# Designing a nanobody against an EthD domain-containing protein

The target was an EthD domain-containing protein from Monosporascus.

Target sequence: MPATLVLAYPRGSNLDLTYYIDKHLPIALPALTRAGLVSWRVSKAAPGRDGQPASHEVFVFFEFEGVEQIARIAAPENAKANKDASEDLPNYSRLPPISWVVEETASAKLWTDVADCPRTGKEGRGRG

Starting nanobody, numbered sequentially along the chain: QVQLVESGGGLVQPGGSLRLSCAASGSLLGFLLMGWYRQAPGEQRESVASMFINGLTKYADSVKGRFTISRDNAKNTVALQMNSLKPEDTAVYYCHAIDALRFPFKEYWGQGTQVTVSS

Computed backbone of the complex, before any changes:
């Protein structure tokens, strides 16, 4: 069952998004890749109701094939990479993230490609 | 901070049984992994049994069918029932947990409990 490691950086982190993507991810990804990382996304929260940042500023999603792959991130072979990533935190964020491990129980894709328009009468294959 | 404390080790004859227990002193809600490792003299520490947050269990081949891992979430404890013990099961057994509430993940290790299987 696909599982995602979700990181959320709280308000006040003042996360340097350019540094995170360009500098921090190259430090962190080797351990994640060895554990079986499938894909990643970084999302910036929209402002809150009062125009202030939301309760969390940035969300990071690391997708894996299952919970057991996520647990491999902690394997001893990744100790140096994990230490390097942990020590890099002050270079991009004032606060540490909180994390969740979630399992996908249902999903759907709800987009419409112009090629799937009834005008041609063809059914397209969905994209993953 | 979470502390892990093992109990239930001791001396037992071949074919006997022991039940190890591991109590967590803090809240470990949302453990990614809880389990048991063992280390015999002169050998590397090896995984014996693991239970993941989703209830998946894994066992070392050498203990399958003889050992059973279980968890009591209300007491924050994990147990290892060891049946049909053999001299090669002699080792120090360590409780291990990975806390999923922080990233990088925080690992916790117990102090270990000795299991000795001898005639």
């Amino acid at each position: 069952m696909p599982a995602t490691l979700v990181l959320a950086y709280p308000r006040g982190s003042n996360l340097d998004l350019t540094y995170y993507i360009d500098k921090h991810l190259p430090i962190a990804l080797p351990a994640l890749t060895r554990a079986g990382l499938v894909s990643w996304r970084v999302s910036k929260a929209a402002p809150g109701r009062d125009g202030q940042p939301a309760s969390h500023e940035v969300f990071v999603f690391f997708e894996f094939e299952g919970v057991e792959q996520i647990a491999r991130i902690a394997a001893p072979e990744n100790a140096k990479a994990n230490k390097d990533a942990s020590e890099d935190l002050p270079n991009y964020s004032r606060l540490p993230p909180i994390s969740w491990v979630v399992e996908e129980t249902a999903s759907a894709k709800l987009w419409t490609d112009v090629a799937d328009c009834p005008r041609t009468g063809k059914e397209g294959r969905g994209r993953g | 901070q979470v502390q892990l404390v093992e109990s239930g080790g001791g001396l037992v004859q071949p074919g006997g049984s022991l039940r190890l227990s591991c109590a967590a002193s803090g809240s470990l809600l949302g453990f990614l992994l809880m389990g048991w490792y063992r280390q015999a003299p002169g050998e590397q520490r090896e995984s014996v049994a693991s239970m993941f947050i989703n209830g998946l269990t894994k066992y070392a081949d050498s203990v399958k069918g003889r050992f059973t891992i279980s968890r009591d979430n209300a007491k924050n404890t994990v147990a290892l029932q060891m049946n049909s013990l053999k001299p090669e099961d002699t080792a120090v057994y360590y409780c291990h947990a990975i806390d999923a509430l922080r990233f990088p993940f925080k690992e916790y290790w117990g102090q270990g409990t000795q299991v000795t299987v001898s005639s």

All structures and outcomes here are predictions from a structural model, plausible but untested by experiment.

## The three CDRs at the target's helix and sheet

Trial 1 combined p.Leu33Ile in CDR1 with p.Ala100Pro in CDR3, and the variant was predicted to bind worse than the starting design, the first incumbent. Leu33 had made no consistent contact, whereas isoleucine grazed the target's Ala71. Pro100 kept the backbone hydrogen bond that alanine had made to the target's Ser99. These contacts did not explain the setback, and neither edit was kept.

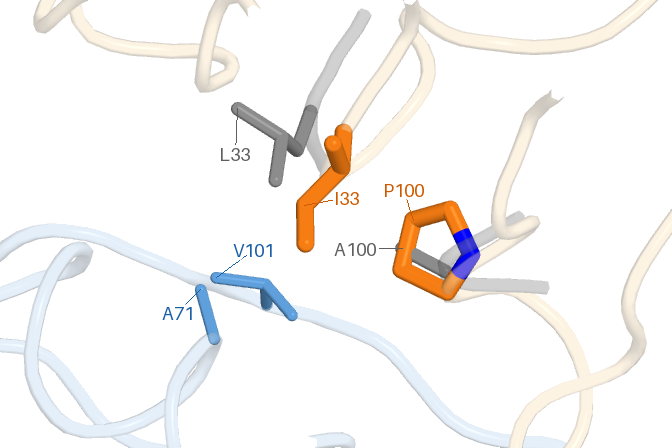
The edits p.Ala100Pro and p.Leu33Ile near target Ala71 and Val101, with old side chains in gray, new ones in orange and target residues in blue. The close-ups each come from a single predicted structure, whose polar contacts are dashed; some don't hold up in repeat predictions, and the text doesn't count them.

Trial 2 paired p.Ile53Tyr in CDR2 with p.Ile98Arg in CDR3 and was expected to give a much weaker binder. The model could not place this variant reliably. Both isoleucines had made only light contact, Ile53 with target Val67 and Ile98 with target Ala71 and Ala74. A larger, more polar residue may have fitted poorly beside these small nonpolar side chains, but either edit could have been responsible.

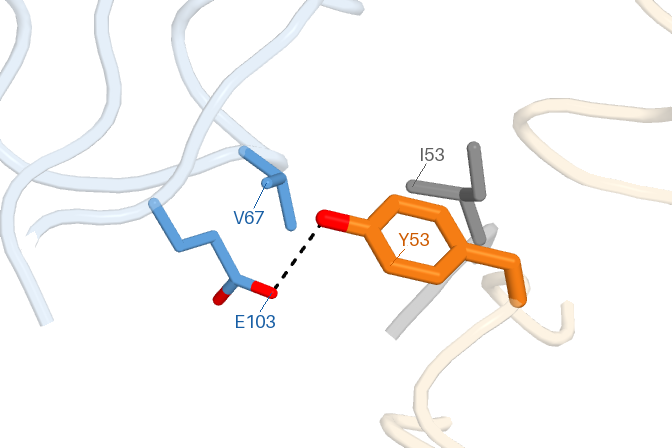
The edit p.Ile53Tyr, shown with target Val67 and Glu103.

In trial 3, the CDR3 edits p.Arg102Ile and p.Phe105Gly were computed to be strongly unfavorable. Arg102 had bonded to target Ser99 through its backbone, which isoleucine could in principle also do. Phe105 had rested against target Leu5, Ile70 and Ile73, a hydrophobic patch where strand and helix meet. Glycine has no side chain to cover such a patch, making it the likelier reason that no dependable complex emerged.

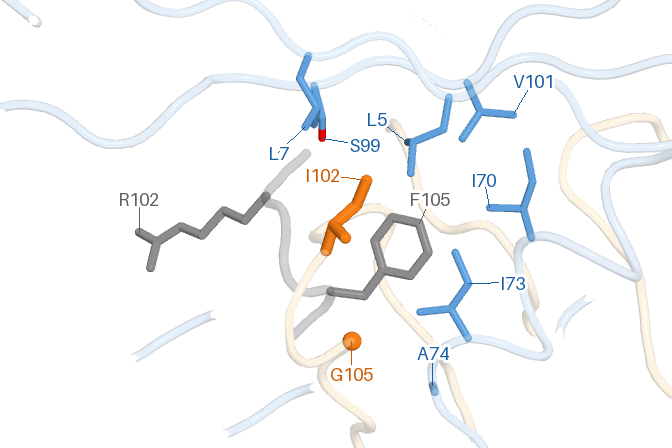
The edits p.Phe105Gly and p.Arg102Ile, with target residues including Leu5, Ile70, Ile73 and Ser99.

Trial 4 introduced p.Leu32Tyr and p.Ile53Thr, and the nanobody was predicted to bind far worse. Its Leu32, in CDR1, had nestled among target Ile70, Ala71 and Val101, where tyrosine's ring and hydroxyl may have been hard to accommodate. Threonine also made position 53 more polar beside target Val67. The variant's position on the target was too uncertain to reveal new contacts.

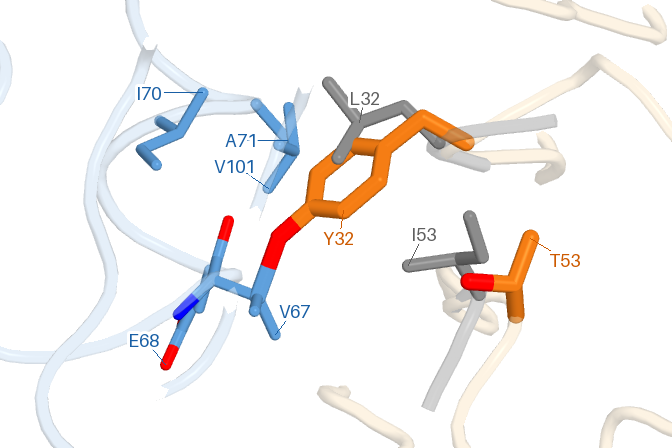
The edits p.Leu32Tyr and p.Ile53Thr near target Val67, Ile70, Ala71 and Val101.

With p.Asn54Ser in CDR2 and p.Phe105Trp in CDR3, trial 5 was expected to yield a much weaker binder. Asn54 had lain against target Val67 and hydrogen-bonded to target Glu103, which the shorter serine might not reach. Tryptophan kept position 105 aromatic but may have been too bulky for its patch. No reliable binding geometry was found, and the starting design remained the incumbent.

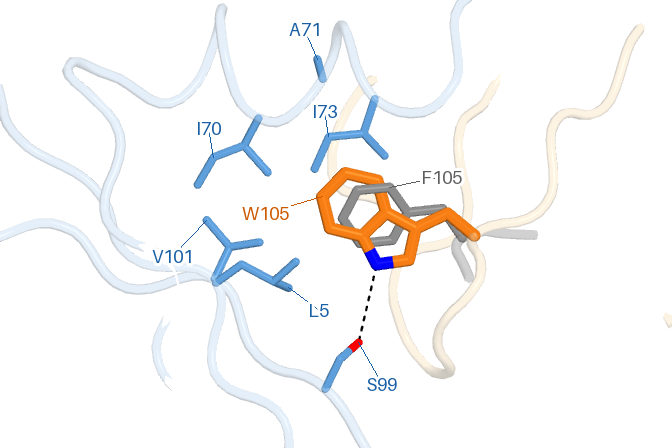
The edit p.Phe105Trp, with target residues including Leu5, Ile70 and Ile73.

## The CDR2 flank and the CDR3 backbone

Trial 6 combined p.Leu56Asp in CDR2 with p.Ala100Pro, and the variant was predicted to bind better. Leu56 had brushed target Glu68, while aspartate made no lasting contact. Pro100 retained its backbone bond to target Ser99, and a second such bond shifted from binder Arg102 to Leu101. Binder Lys58 also came near the like-charged target Arg72.

Proline restricts backbone motion and may have steadied CDR3, although its effect was not isolated. Its presence here suggested that p.Leu33Ile had been the liability in trial 1. Both new edits passed into the incumbent.

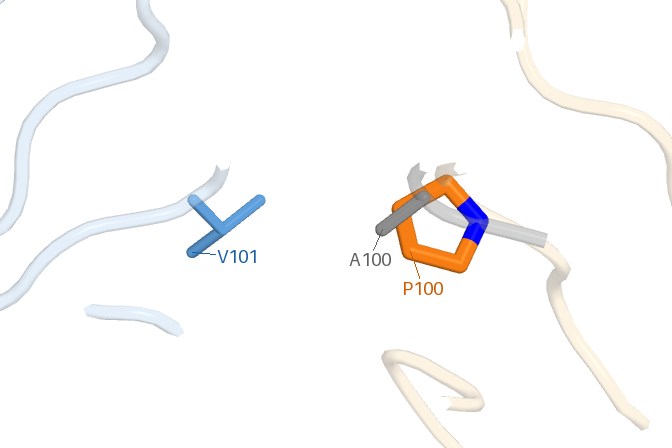
The edit p.Ala100Pro beside target Val101.

Trial 7 made the reversion p.Asp56Leu together with p.Leu101Gly, and predicted binding was essentially unchanged. The restored leucine lay against target Glu68. Gly101 kept a backbone bond to target Ser99 and added one between the two main chains, while binder Arg102 regained its own bond. Extra contacts thus brought no net benefit. Unless the edits offset each other, neither Asp56 nor the side chain of Leu101 was essential. The incumbent was retained.

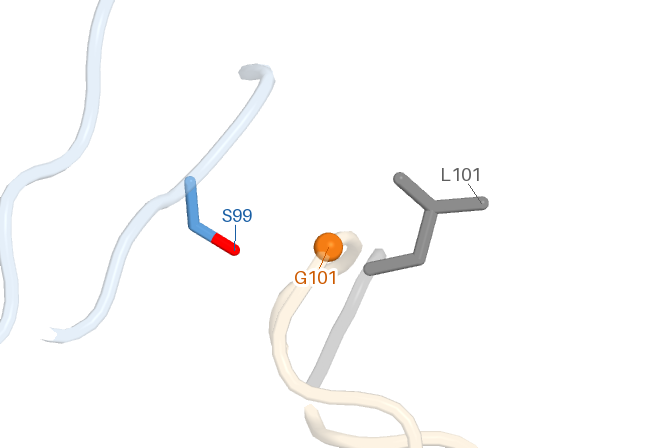
The edit p.Leu101Gly beside target Ser99.

In trial 8, p.Lys58Leu and p.Pro100Ser were computed to be unfavorable. Lys58, in CDR2, had formed a salt bridge with target Glu68, despite the nearby positive charge of target Arg72. Leucine could not pair with the glutamate and only skimmed it. Ser100 lost proline's backbone bond to target Ser99, and binder Leu101 lost its bond too. Either the missing charge pair or a looser CDR3 could have accounted for the result.

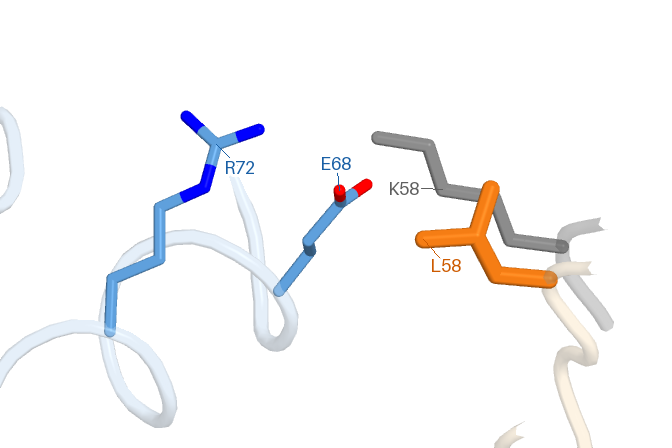
The edit p.Lys58Leu with target Glu68 and Arg72.

## The hydrophobic contacts and their rim

The CDR3 edits of trial 9, p.Pro104Trp and p.Glu107Gln, were expected to produce a weaker binder. Pro104 had sat against target Asn82 and Ser86. Tryptophan kept those contacts, reached the target's Leu32 and Ala85, and hydrogen-bonded to Asn82. Glu107 had rested on target Ala74, and glutamine bonded to that residue's backbone.

Binder Ile98 also settled against Ala74, but binder Phe103 lost target Leu5 and Leu7, and binder Leu101 lost its bond to Ser99. The gains at the rim apparently came at the expense of more valuable central contacts.

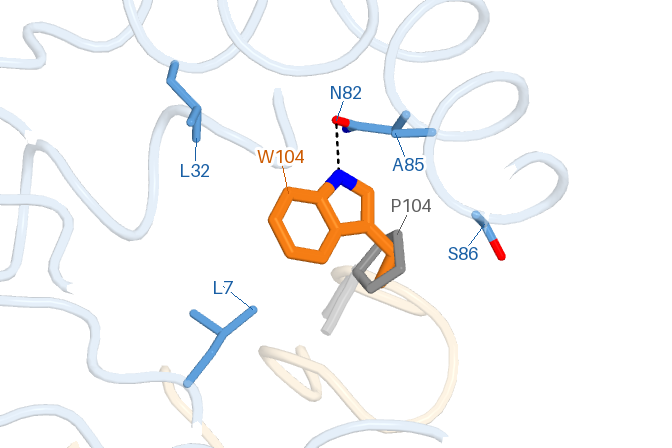
The edit p.Pro104Trp with target Leu7, Leu32, Asn82, Ala85 and Ser86.

Trial 10 joined p.Phe52Arg in CDR2 to p.Glu107Ala, and this nanobody was predicted to bind far worse. Phe52 had covered Val67, Glu68 and Ala71 on the target helix. Arginine might seem a suitable partner for Glu68, but it replaced a flat nonpolar ring with a flexible charged chain. Alanine also shortened the side chain facing target Ala74. Loss of the ring was a plausible cause, though the model offered no trustworthy complex to inspect.

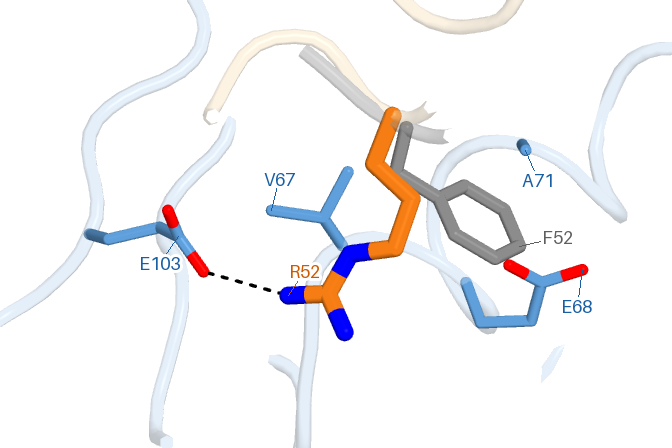
The edit p.Phe52Arg with target Val67, Glu68, Ala71 and Glu103.

Trial 11 brought together p.Leu101Lys and p.Phe103Leu, which were computed to be favorable. Lys101 kept the backbone bond to target Ser99, added one between the main chains, and leaned against the target's Ile98. Leu103 held on to target Leu5 and Leu7 but gave up phenylalanine's contact with Ile73. Binder Phe105 now reached target Ala74, while Pro104 drew away from target Ser86.

The smaller residue at 103 may have let the loop seat more closely, or lysine's long hydrocarbon stem may have helped along the strand. Both edits were carried forward.

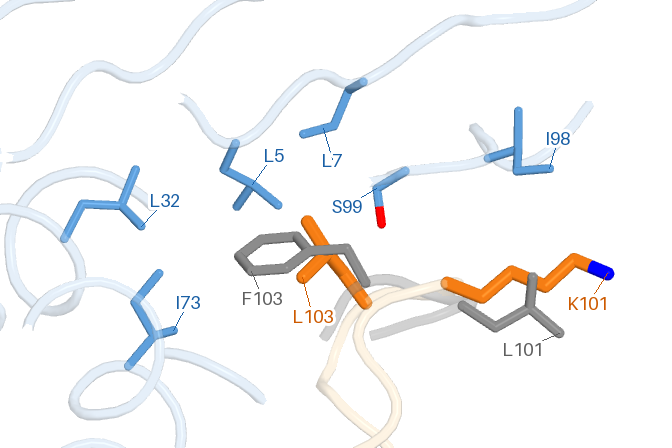
The edits p.Phe103Leu and p.Leu101Lys, with target residues including Leu5, Leu7, Ile73, Ile98 and Ser99.

In trial 12, p.Leu32Asp and p.Phe105Tyr were expected to make a much weaker binder. Binder Leu32 had contacted target Ile70 and Ala71, and Phe105 had contacted target Leu5, Ile70, Ile73 and Ala74. The edits brought a charge and a hydroxyl to this nonpolar surface. Burying such groups without partners costs their hydration, which may be why the model found no convincing placement.

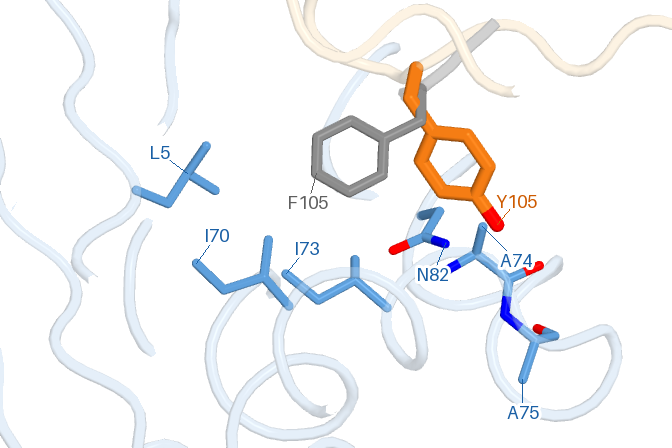
The edit p.Phe105Tyr, with the variant laid onto the earlier design's pose, near target Leu5, Ile70, Ile73 and Ala74.

Trial 13 combined p.Leu28Ile in CDR1 with p.Glu107Leu, and the result was expected to be a stronger binder. Neither residue at position 28 engaged the target consistently, and Leu107 touched target Ala74 only lightly, as glutamate had in the incumbent. Binder Pro104 regained its contact with target Ser86. Leucine may have suited the alanine better than a charged residue did, but the contacts explained little. This variant became the incumbent.

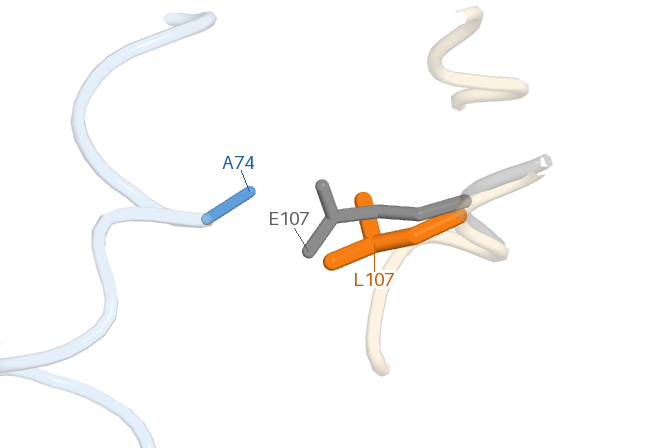
The edit p.Glu107Leu beside target Ala74.

For trial 14, p.Phe52Val and p.Leu103Tyr were computed to be unfavorable. Valine kept target Val67 and Glu68 but fell short of Ala71, which binder Leu33 now contacted. Leu103 had by then rested on target Leu7 alone, and tyrosine extended to Leu5 and Ile73 as well. However, binder Asn54 lost target Val67, Pro100 lost target Val101, and Lys101 lost a backbone bond to Ser99. A smaller residue at 52 or a larger one at 103 may have shifted the loops.

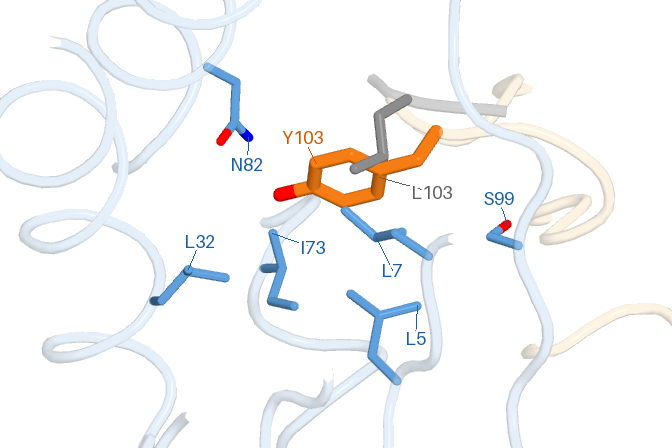
The edit p.Leu103Tyr, with target residues including Leu5, Leu7, Ile73 and Ser99.

Trial 15 tested p.Phe105Tyr with p.Leu107Tyr, and the variant was predicted to bind far worse. No credible arrangement replaced the contacts of Phe105 with target Leu5, Ile70, Ile73 and Ala74, or the light touch of Leu107 on Ala74. Tyrosine at 105 had now accompanied a large setback with different partner edits, suggesting that even an added hydroxyl was poorly tolerated there.

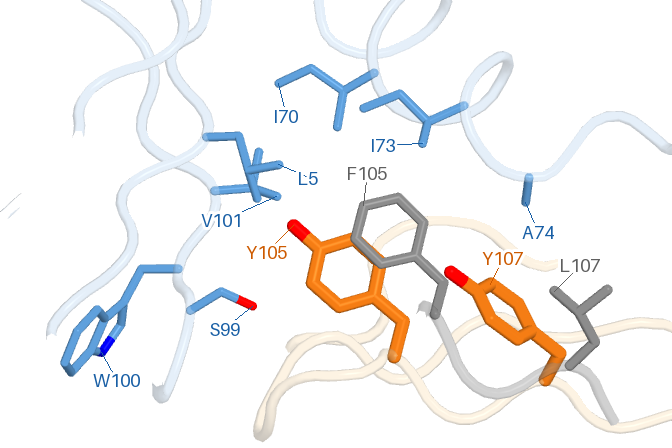
The edits p.Phe105Tyr and p.Leu107Tyr, with the variant laid onto the earlier design's pose, near target Leu5, Ile70, Ile73 and Ala74.

## The interface as a whole

The incumbent from trial 13 was the best design overall. It carried p.Leu28Ile, p.Leu56Asp, p.Ala100Pro, p.Leu101Lys, p.Phe103Leu and p.Glu107Leu. It was predicted to bind far better than the starting nanobody, with a confidently modelled interface.

Final sequence: QVQLVESGGGLVQPGGSLRLSCAASGSILGFLLMGWYRQAPGEQRESVASMFINGDTKYADSVKGRFTISRDNAKNTVALQMNSLKPEDTAVYYCHAIDPKRLPFKLYWGQGTQVTVSS

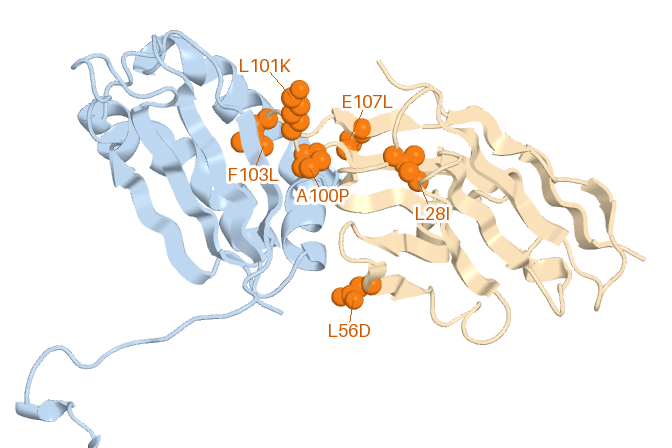
The final complex, with the target in pale blue, the binder in pale orange and side chains that differ from the start as orange spheres.

The predictions favored nonpolar side chains of closely matched size on the target's helix and neighboring strands. Binder Phe105 covered target Leu5, Ile70, Ile73 and Ala74, binder Leu32 met Ile70, Ala71 and Val101, and binder Phe52 lay across Val67, Glu68 and Ala71. Every variant altering one of these positions, or Ile53, fared worse, although each carried a second edit. Binder Leu103 on target Leu7 and Pro104 on target Ser86 extended this surface.

Around that center, the predictions favored specific polar partners: Asn54 for target Glu103, Lys58 for target Glu68, and the backbone of Pro100 and Lys101 for target Ser99. Leucine was acceptable at binder position 107, while position 56 appeared permissive.

The predictions argued against charges or hydroxyls on the hydrophobic center, against shrinking Phe52 or resizing Phe105, and against bulky residues at 103 or 104 that gained contacts of their own while their neighbors lost theirs.